# Mutating a nanobody against a tRNA-binding domain

A helical glutamate, paired with two arginines of the starting nanobody, marks this site on the tRNA-binding domain of the Campylobacter jejuni phenylalanine--tRNA ligase beta subunit.

Target sequence: LKAPDKVVVGYVKEKIKHENSDKLSICQVDIGSETLQIVCGAANVDAGQFVAVATKGAIMPNGMEIKEAKLRGVDSCGMLCSSLELGFEKINEGIMLLDESIGKLELGRPLN

Starting nanobody: EVQLVESGGGLVQPGGSLTLSCAASGSTVDDYTMAWYRQAPGKKRELVAGIIDEDNTHYMDSVKGRFTISRDNAKNSVYLQMNSLRAEDTAVYYCAARQLGRGLSDMDYWGQGTLVTVSS

Predicted complex (target, then binder):
Amino acid sequence: LKAPDKVVVGYVKEKIKHENSDKLSICQVDIGSETLQIVCGAANVDAGQFVAVATKGAIMPNGMEIKEAKLRGVDSCGMLCSSLELGFEKINEGIMLLDESIGKLELGRPLN
Amino acid sequence: EVQLVESGGGLVQPGGSLTLSCAASGSTVDDYTMAWYRQAPGKKRELVAGIIDEDNTHYMDSVKGRFTISRDNAKNSVYLQMNSLRAEDTAVYYCAARQLGRGLSDMDYWGQGTLVTVSS
């Protein structure tokens, strides 16, 4: 199994409610070299999690390129991925949470 | 919680054009990543086009340059403009939606579909 290029380990430092949507969270996600603001619609996202971050320019298995977007008026600079979005089997509802089963959880480490 | 109804399918000659519409209710389309899928007889359903916002669209290779996805928030609708139609574009076309901040995999909401037949 192989994740797309430019998908890296990140850490959710902060999660707050999007003021214009009941289902969106605004997350500050540390990828080692920088902290990215990422808007996420998954119910399971929370601060303190290690996550798979598709950074700008990542090409997802369905061919979609990750770009900067404005989601309900808030800038989003990446995507927090589910296992299905990475091309793996479904392992849970929502975003994929990382643990040391993939090796060291070094921020910014590529998952490919 | 969003309901999706497609329209605009029909019979068209090769080289012709059709516009498919997807009317949404229960929620606004700009709360979702919206997509068109199609399923030809005997084949798996496949992603045709997706839209996250006006600057973030995606198309399958075989339709790129011929099909255009668009969204009209005032009419709460998504469209697929299909030009230069070919026999292989014959399929049932489905409108689909997923909550924003997620990719185009594993769409949450689906319409019932509209049949497009390209035949002389």
């Amino acid at each position: 199994l192989k994740a797309p290029d430019k998908v890296v380990v990140g850490y959710v430092k902060e999660k707050i409610k999007h003021e214009n949507s009941d289902k969106l969270s605004i997350c500050q996600v540390d990828i080692g070299s920088e902290t990215l603001q990422i808007v996420c619609g998954a119910a399971n996202v929370d601060a303190g999690q290690f996550v798979a971050v598709a950074t700008k320019g990542a090409i997802m298995p369905n061919g979609m390129e990750i770009k900067e977007a404005k989601l309900r008026g808030v800038d989003s600079c990446g995507m927090l991925c589910s296992s299905l979005e990475l091309g793996f089997e479904k392992i849970n509802e929502g975003i994929m949470l990382l643990d040391e089963s993939i090796g060291k959880l070094e921020l910014g480490r590529p998952l490919n | 919680e969003v309901q999706l109804v497609e329209s605009g399918g029909g019979l068209v000659q090769p080289g012709g054009s059709l516009t498919l519409s997807c009317a949404a209710s229960g929620s606004t389309v700009d709360d979702y990543t919206m997509a068109w899928y199609r399923q030809a007889p005997g084949k798996k359903r496949e992603l045709v086009a997706g839209i996250i916002d006006e600057d973030n669209t995606h198309y399958m290779d075989s339709v790129k340059g011929r099909f255009t996805i668009s969204r009209d928030n005032a009419k709460n609708s998504v469209y697929l403009q299909m030009n230069s139609l070919r026999a292989e574009d014959t399929a049932v076309y489905y409108c689909a939606a997923r909550q924003l901040g997620r990719g185009l995999s594993d769409m949450d909401y689906w319409g019932q579909g509209t049949l497009v037949t390209v035949s002389s």

All structures and binding changes here are computed, not measured in a laboratory. Each step mutates the parent sequence, the best design so far. Mutated residues always belong to the binder, and numbering is sequential along each chain, without an antibody scheme.

## Step 1: G101R, L104Y

Q: In CDR3, Gly101 grazes target Gly41 and Leu71, while Leu104 rests against target Met64. Is the variant predicted to hold on as well as before?

A: No, less well. No reliable pose emerges; the larger side chains may not fit.

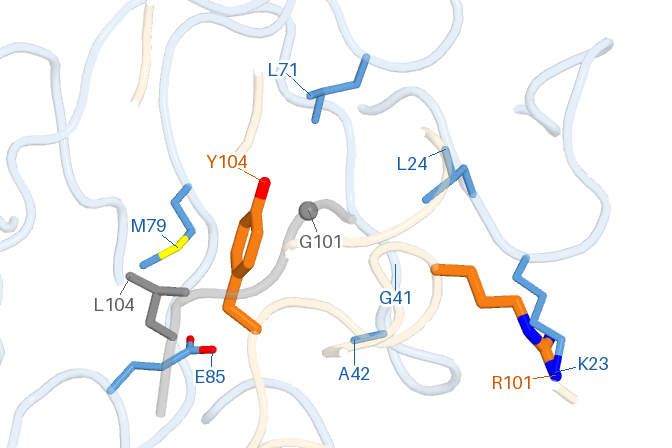
G101R and L104Y overlaid on the parent pose near target Gly41, Leu71 and Glu85, with old side chains gray, new ones orange and target residues blue. Only one of the repeated predictions is pictured each time, with dashes for its possible hydrogen bonds; the text goes by what most predictions agree on, which may be fewer bonds.

## Step 2: H58W, L104K

Q: CDR2's His58 hydrogen-bonds to the target's Asn62 backbone and, like Leu104, touches its Met64. Could you tell me whether predicted affinity is lost or gained?

A: It is lost. Placement is uncertain, but bulk or charge may suit that greasy methionine poorly.

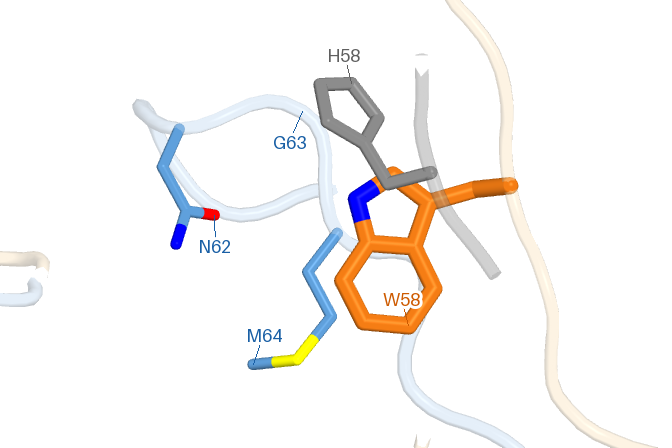
H58W beside target Asn62, Gly63 and Met64.

## Step 3: R98K, S105W

Q: In CDR3, Arg98 forms a salt bridge with target Glu85, which Ser105 also touches. Is predicted binding increased, decreased or unchanged?

A: About unchanged, so the parent stays. Lys98 only grazes the glutamate, Trp105 covers target Asn62, Leu84 and Glu85, and binder Leu100 leaves target Arg72. Gains may offset losses.

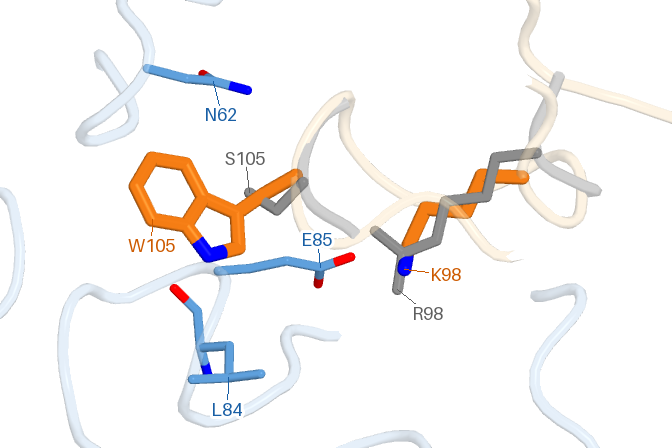
R98K and S105W with target Asn62, Leu84 and Glu85.

## Step 4: D31K, Q99R

Q: CDR1's Asp31 pairs with target Arg72, and CDR3's Gln99 lies against target Lys23. Does the modelled variant hold on as well?

A: No, far less well, with no dependable pose. Both mutations put positive charge near positive target residues, suggesting repulsion.

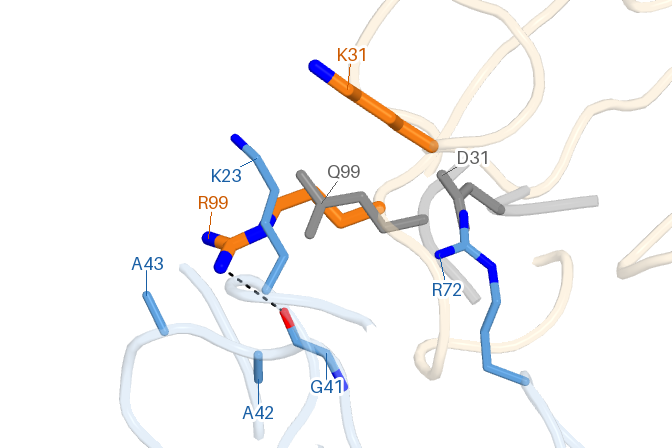
D31K and Q99R with target Lys23 and Arg72.

## Step 5: D31Y, S105Y

Q: Asp31 pairs with target Arg72, and Ser105 touches target Glu85. Do tyrosines lose or gain predicted affinity?

A: Essentially neither, and they are not kept. Tyr31 lies against the arginine and hydrogen-bonds to it, perhaps compensating for the salt bridge. Tyr105 contacts target Leu84 and Glu85 and bonds to the target's Asn62 backbone.

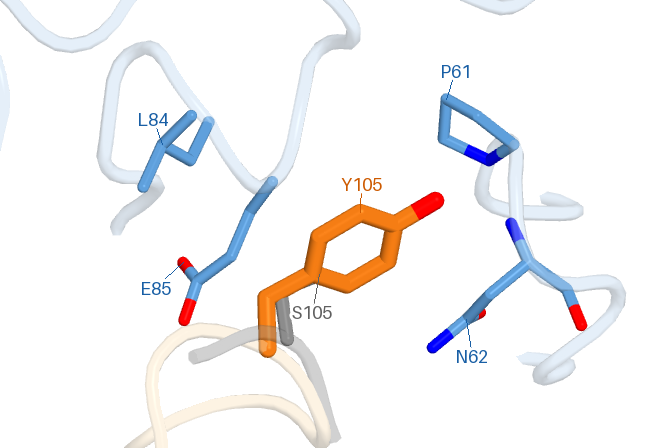
S105Y with target Asn62, Leu84 and Glu85.

## Step 6: N56R, L104N

Q: CDR2's Asn56 skims target Lys67 through Ala69, and Leu104 meets target Met64. How would you classify the predicted effect on binding?

A: Greatly decreased. Without a trustworthy pose, repulsion from the lysine and lost hydrophobic contact are only possibilities.

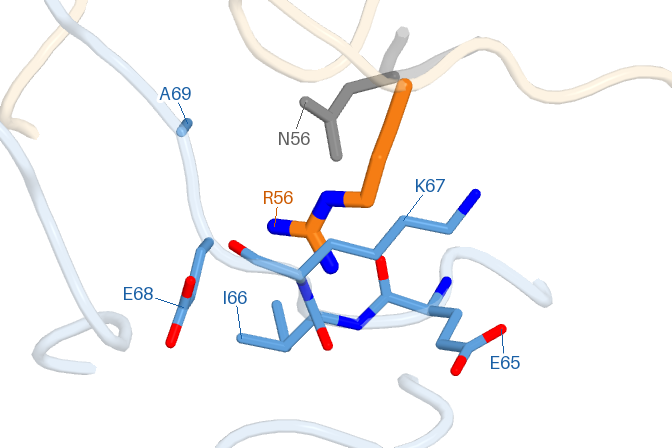
N56R overlaid on the parent pose near target Lys67, Glu68 and Ala69.

## Step 7: H58L, G103K

Q: His58 bonds to the target's Asn62 backbone, and the backbone of CDR3's Gly103 bonds to target Glu85. Is the predicted hold as good as before?

A: No, it is far weaker, and the pose is unresolved. Leucine cannot make histidine's hydrogen bond, and lysine may distort the glycine's backbone.

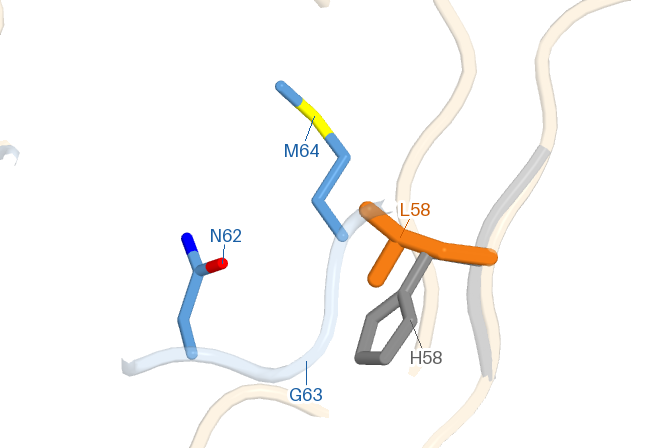
H58L overlaid on the parent pose beside target Asn62, Gly63 and Met64.

## Step 8: L100F, G101A

Q: CDR3's Leu100 leans on target Arg72, while Gly101 makes only glancing contacts. Is computed affinity lost or gained?

A: Neither, roughly, so the parent stays. Phe100 meets target Leu24 and Leu71 instead and bonds backbone to backbone with target Gly41. Ala101 touches little, while CDR2 gains hydrogen bonds. This looks like an even trade.

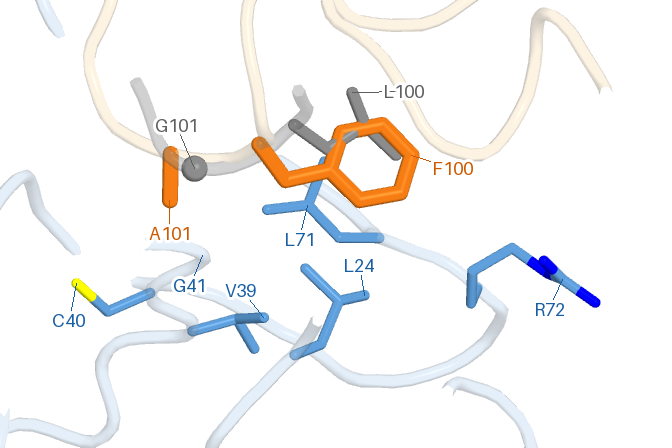
L100F and G101A with target Leu24, Gly41, Leu71 and Arg72.

## Step 9: R102M, S105T

Q: CDR3's Arg102 lies over target Gly41 and Ala42 and pairs with target Glu85, which Ser105 touches. Is predicted binding increased, decreased or unchanged?

A: Greatly increased, and this becomes the parent sequence. Met102 gives up the salt bridge but keeps the packing and reaches target Gly94. Thr105 hydrogen-bonds to target Asn62, and binder Gly101 gains a backbone bond to target Gly41. An uncharged side chain plausibly suits this glycine and alanine surface, though neither mutation is tested alone.

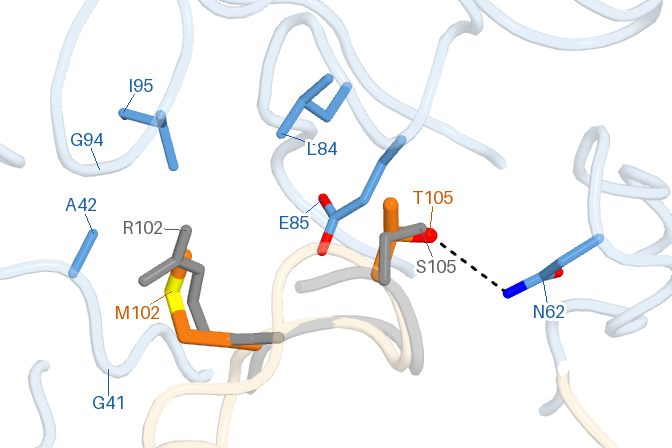
R102M and S105T with target Gly41, Ala42, Asn62, Glu85 and Gly94.

## Step 10: T105L, D106W

Q: Thr105 bonds to target Asn62; neighbouring Asp106 touches target Leu84 and pairs with target Lys90. Is the variant expected to hold on as well?

A: Yes, about as well, but it is not kept. Leu105 reaches target Pro61, and Trp106 spreads over target Ser82, Leu84, Lys90 and Glu93. Broader packing may replace the lost polar bonds.

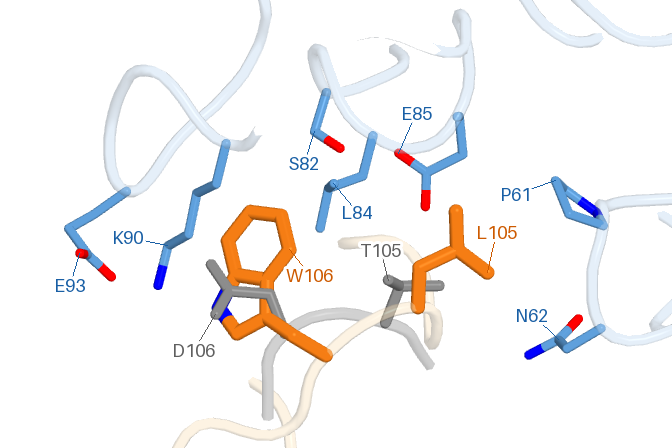
T105L and D106W with target Pro61, Leu84, Lys90 and Glu93.

## Step 11: D31G, R98F

Q: Asp31 and Arg98 form salt bridges with target Arg72 and Glu85, respectively. Could you say whether the variant loses or gains predicted affinity?

A: It loses a great deal. No reliable pose remains, perhaps because those charge pairs help orient the loops.

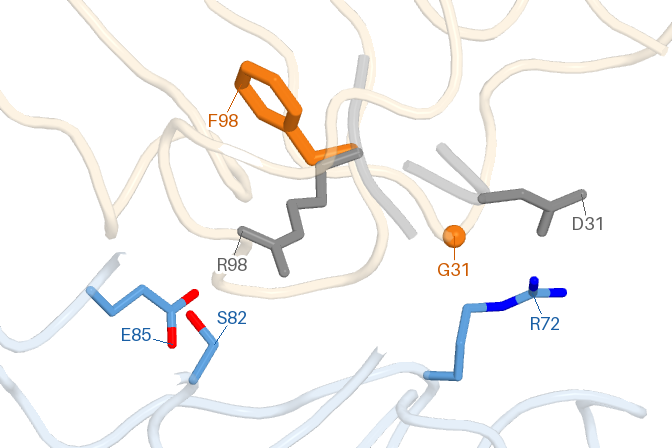
D31G and R98F overlaid on the parent pose near target Arg72 and Glu85.

## Step 12: G103K, T105Y

Q: Gly103 bonds through its backbone to target Glu85, and Thr105 bonds to target Asn62. How would you classify the modelled change in binding?

A: Greatly decreased, with placement uncertain. Since Tyr105 is tolerated in step 5, suspicion falls on Lys103.

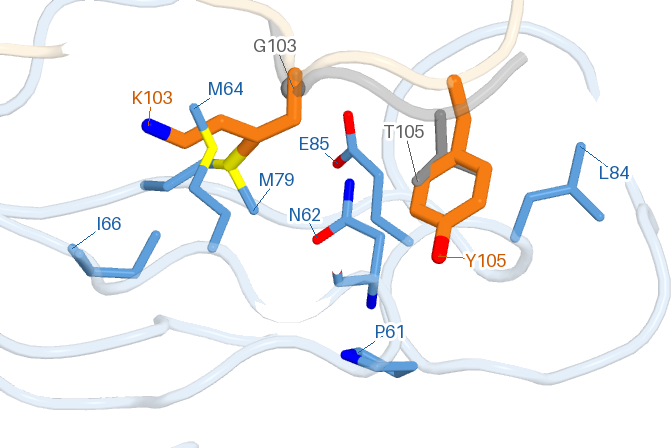
G103K and T105Y with target Asn62, Met79 and Glu85.

## Step 13: G103N, D106N

Q: Gly103 bonds to target Glu85, and Asp106 pairs with target Lys90. With asparagines, is the predicted hold as good?

A: No, it is far weaker. Asn103 bonds to the glutamate and touches target Met79, but the pose shifts and Asn106 lacks the salt bridge. Binder His58 and Gln99 lose packing against target Gly63 and Lys23, respectively. Position 103 may have no room for a side chain.

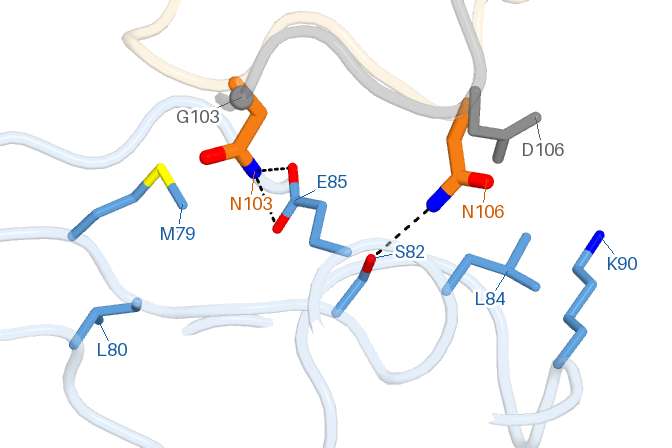
G103N and D106N with target Met79, Glu85 and Lys90.

## Step 14: D53G, L104Y

Q: CDR2's Asp53 brushes target Lys70, and Leu104 rests on target Met64. Is predicted affinity lost or gained?

A: It is lost. Gly53 touches little and Tyr104 still meets the methionine, but the backbone bond to target Gly41 moves from binder Gly101 to Leu100, and packing against target Asn62 and Lys23 is lost. The ring may displace CDR3, or the glycine may loosen CDR2.

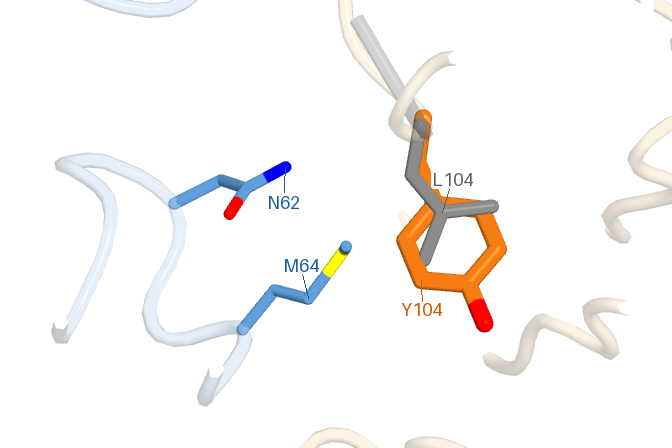
L104Y beside target Asn62 and Met64.

## Step 15: D30K, R98L

Q: CDR1's Asp30 grazes target Arg72, and Arg98 pairs with target Glu85. Is computed binding increased, decreased or unchanged?

A: Greatly decreased. Lys30 brings positive charge close to the target arginine, and Leu98 makes no lasting contact. Repulsion and the missing salt bridge may both contribute.

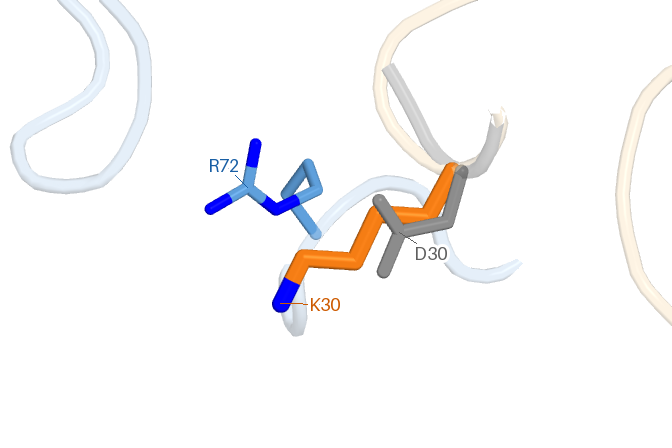
D30K beside target Arg72.

## Step 16: V29I, T105S

Q: CDR1's Val29 has no stable target contact; Thr105 bonds to target Asn62 and touches target Leu84 and Glu85. Is the variant predicted to hold on as well?

A: Yes, and far better, making it the parent sequence. Ser105 hydrogen-bonds to target Glu85 through both backbone and side chain, and binder Ile52 gains contact with target Leu71. Ile29 stays off the interface. Because serine merely restores the starting residue, the contacts explain this incompletely; Ile29 might shape the loops indirectly.

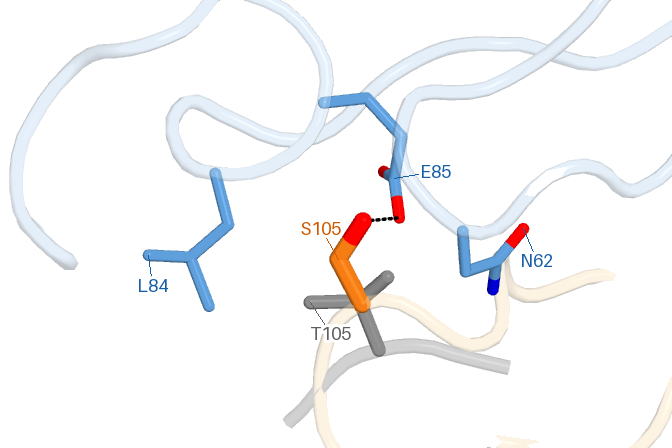
T105S with target Asn62, Leu84 and Glu85.

## Step 17: G101L, M102K

Q: Gly101 shares a backbone bond with target Gly41, and Met102 covers target Gly41, Ala42 and Gly94. Could you tell me whether predicted affinity is lost or gained?

A: Much is lost. Leu101 meets target Val39, Cys40 and Leu71 but cedes its backbone bond to binder Leu100, which leaves target Arg72. Lys102 bonds to the target's Glu93 backbone but packs only against its Ala42. Bulk at 101 or renewed charge at 102 may spoil the fit.

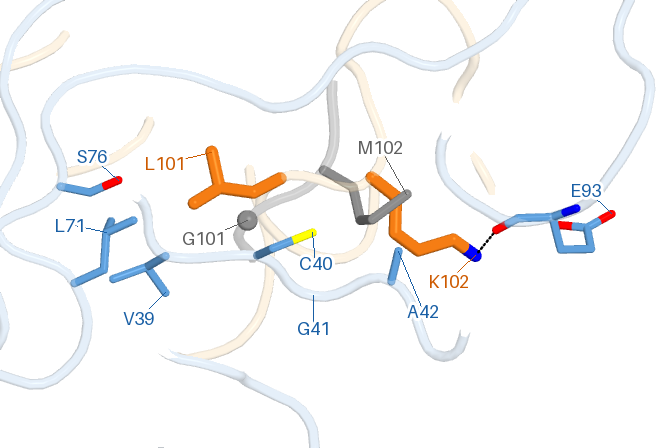
G101L and M102K with target Gly41, Ala42, Leu71 and Glu93.

## What this target wants

The best design comes from step 16. It differs from the start by V29I and R102M and is predicted to bind far better.

Final sequence: EVQLVESGGGLVQPGGSLTLSCAASGSTIDDYTMAWYRQAPGKKRELVAGIIDEDNTHYMDSVKGRFTISRDNAKNSVYLQMNSLRAEDTAVYYCAARQLGMGLSDMDYWGQGTLVTVSS

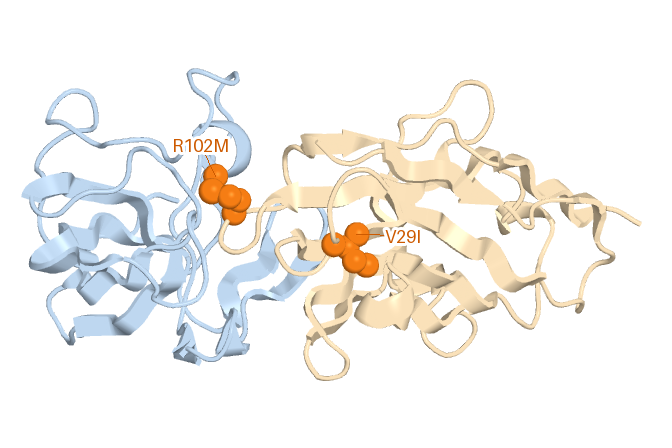
The final complex, target pale blue and binder pale orange, with V29I and R102M as orange spheres.

The predictions favor an interface carried by CDR3: uncharged methionine at 102 over the target's glycines and alanine, a tiny residue at 101, glycine at 103, and leucine at 104 against target Met64. Position 105 accepts many sizes, although serine, alongside Ile29, features in the best design. Position 106 tolerates tryptophan as well as aspartate.

Around this core, they favor a positive residue at 98 near target Glu85, a hydrogen-bonding partner at 31 for target Arg72, and retaining His58. They disfavor positive charge near target Arg72 and Lys23, bulk at 101 or 103, and polar or aromatic replacements for Leu104. Because the mutations come in pairs, each of these preferences remains an inference.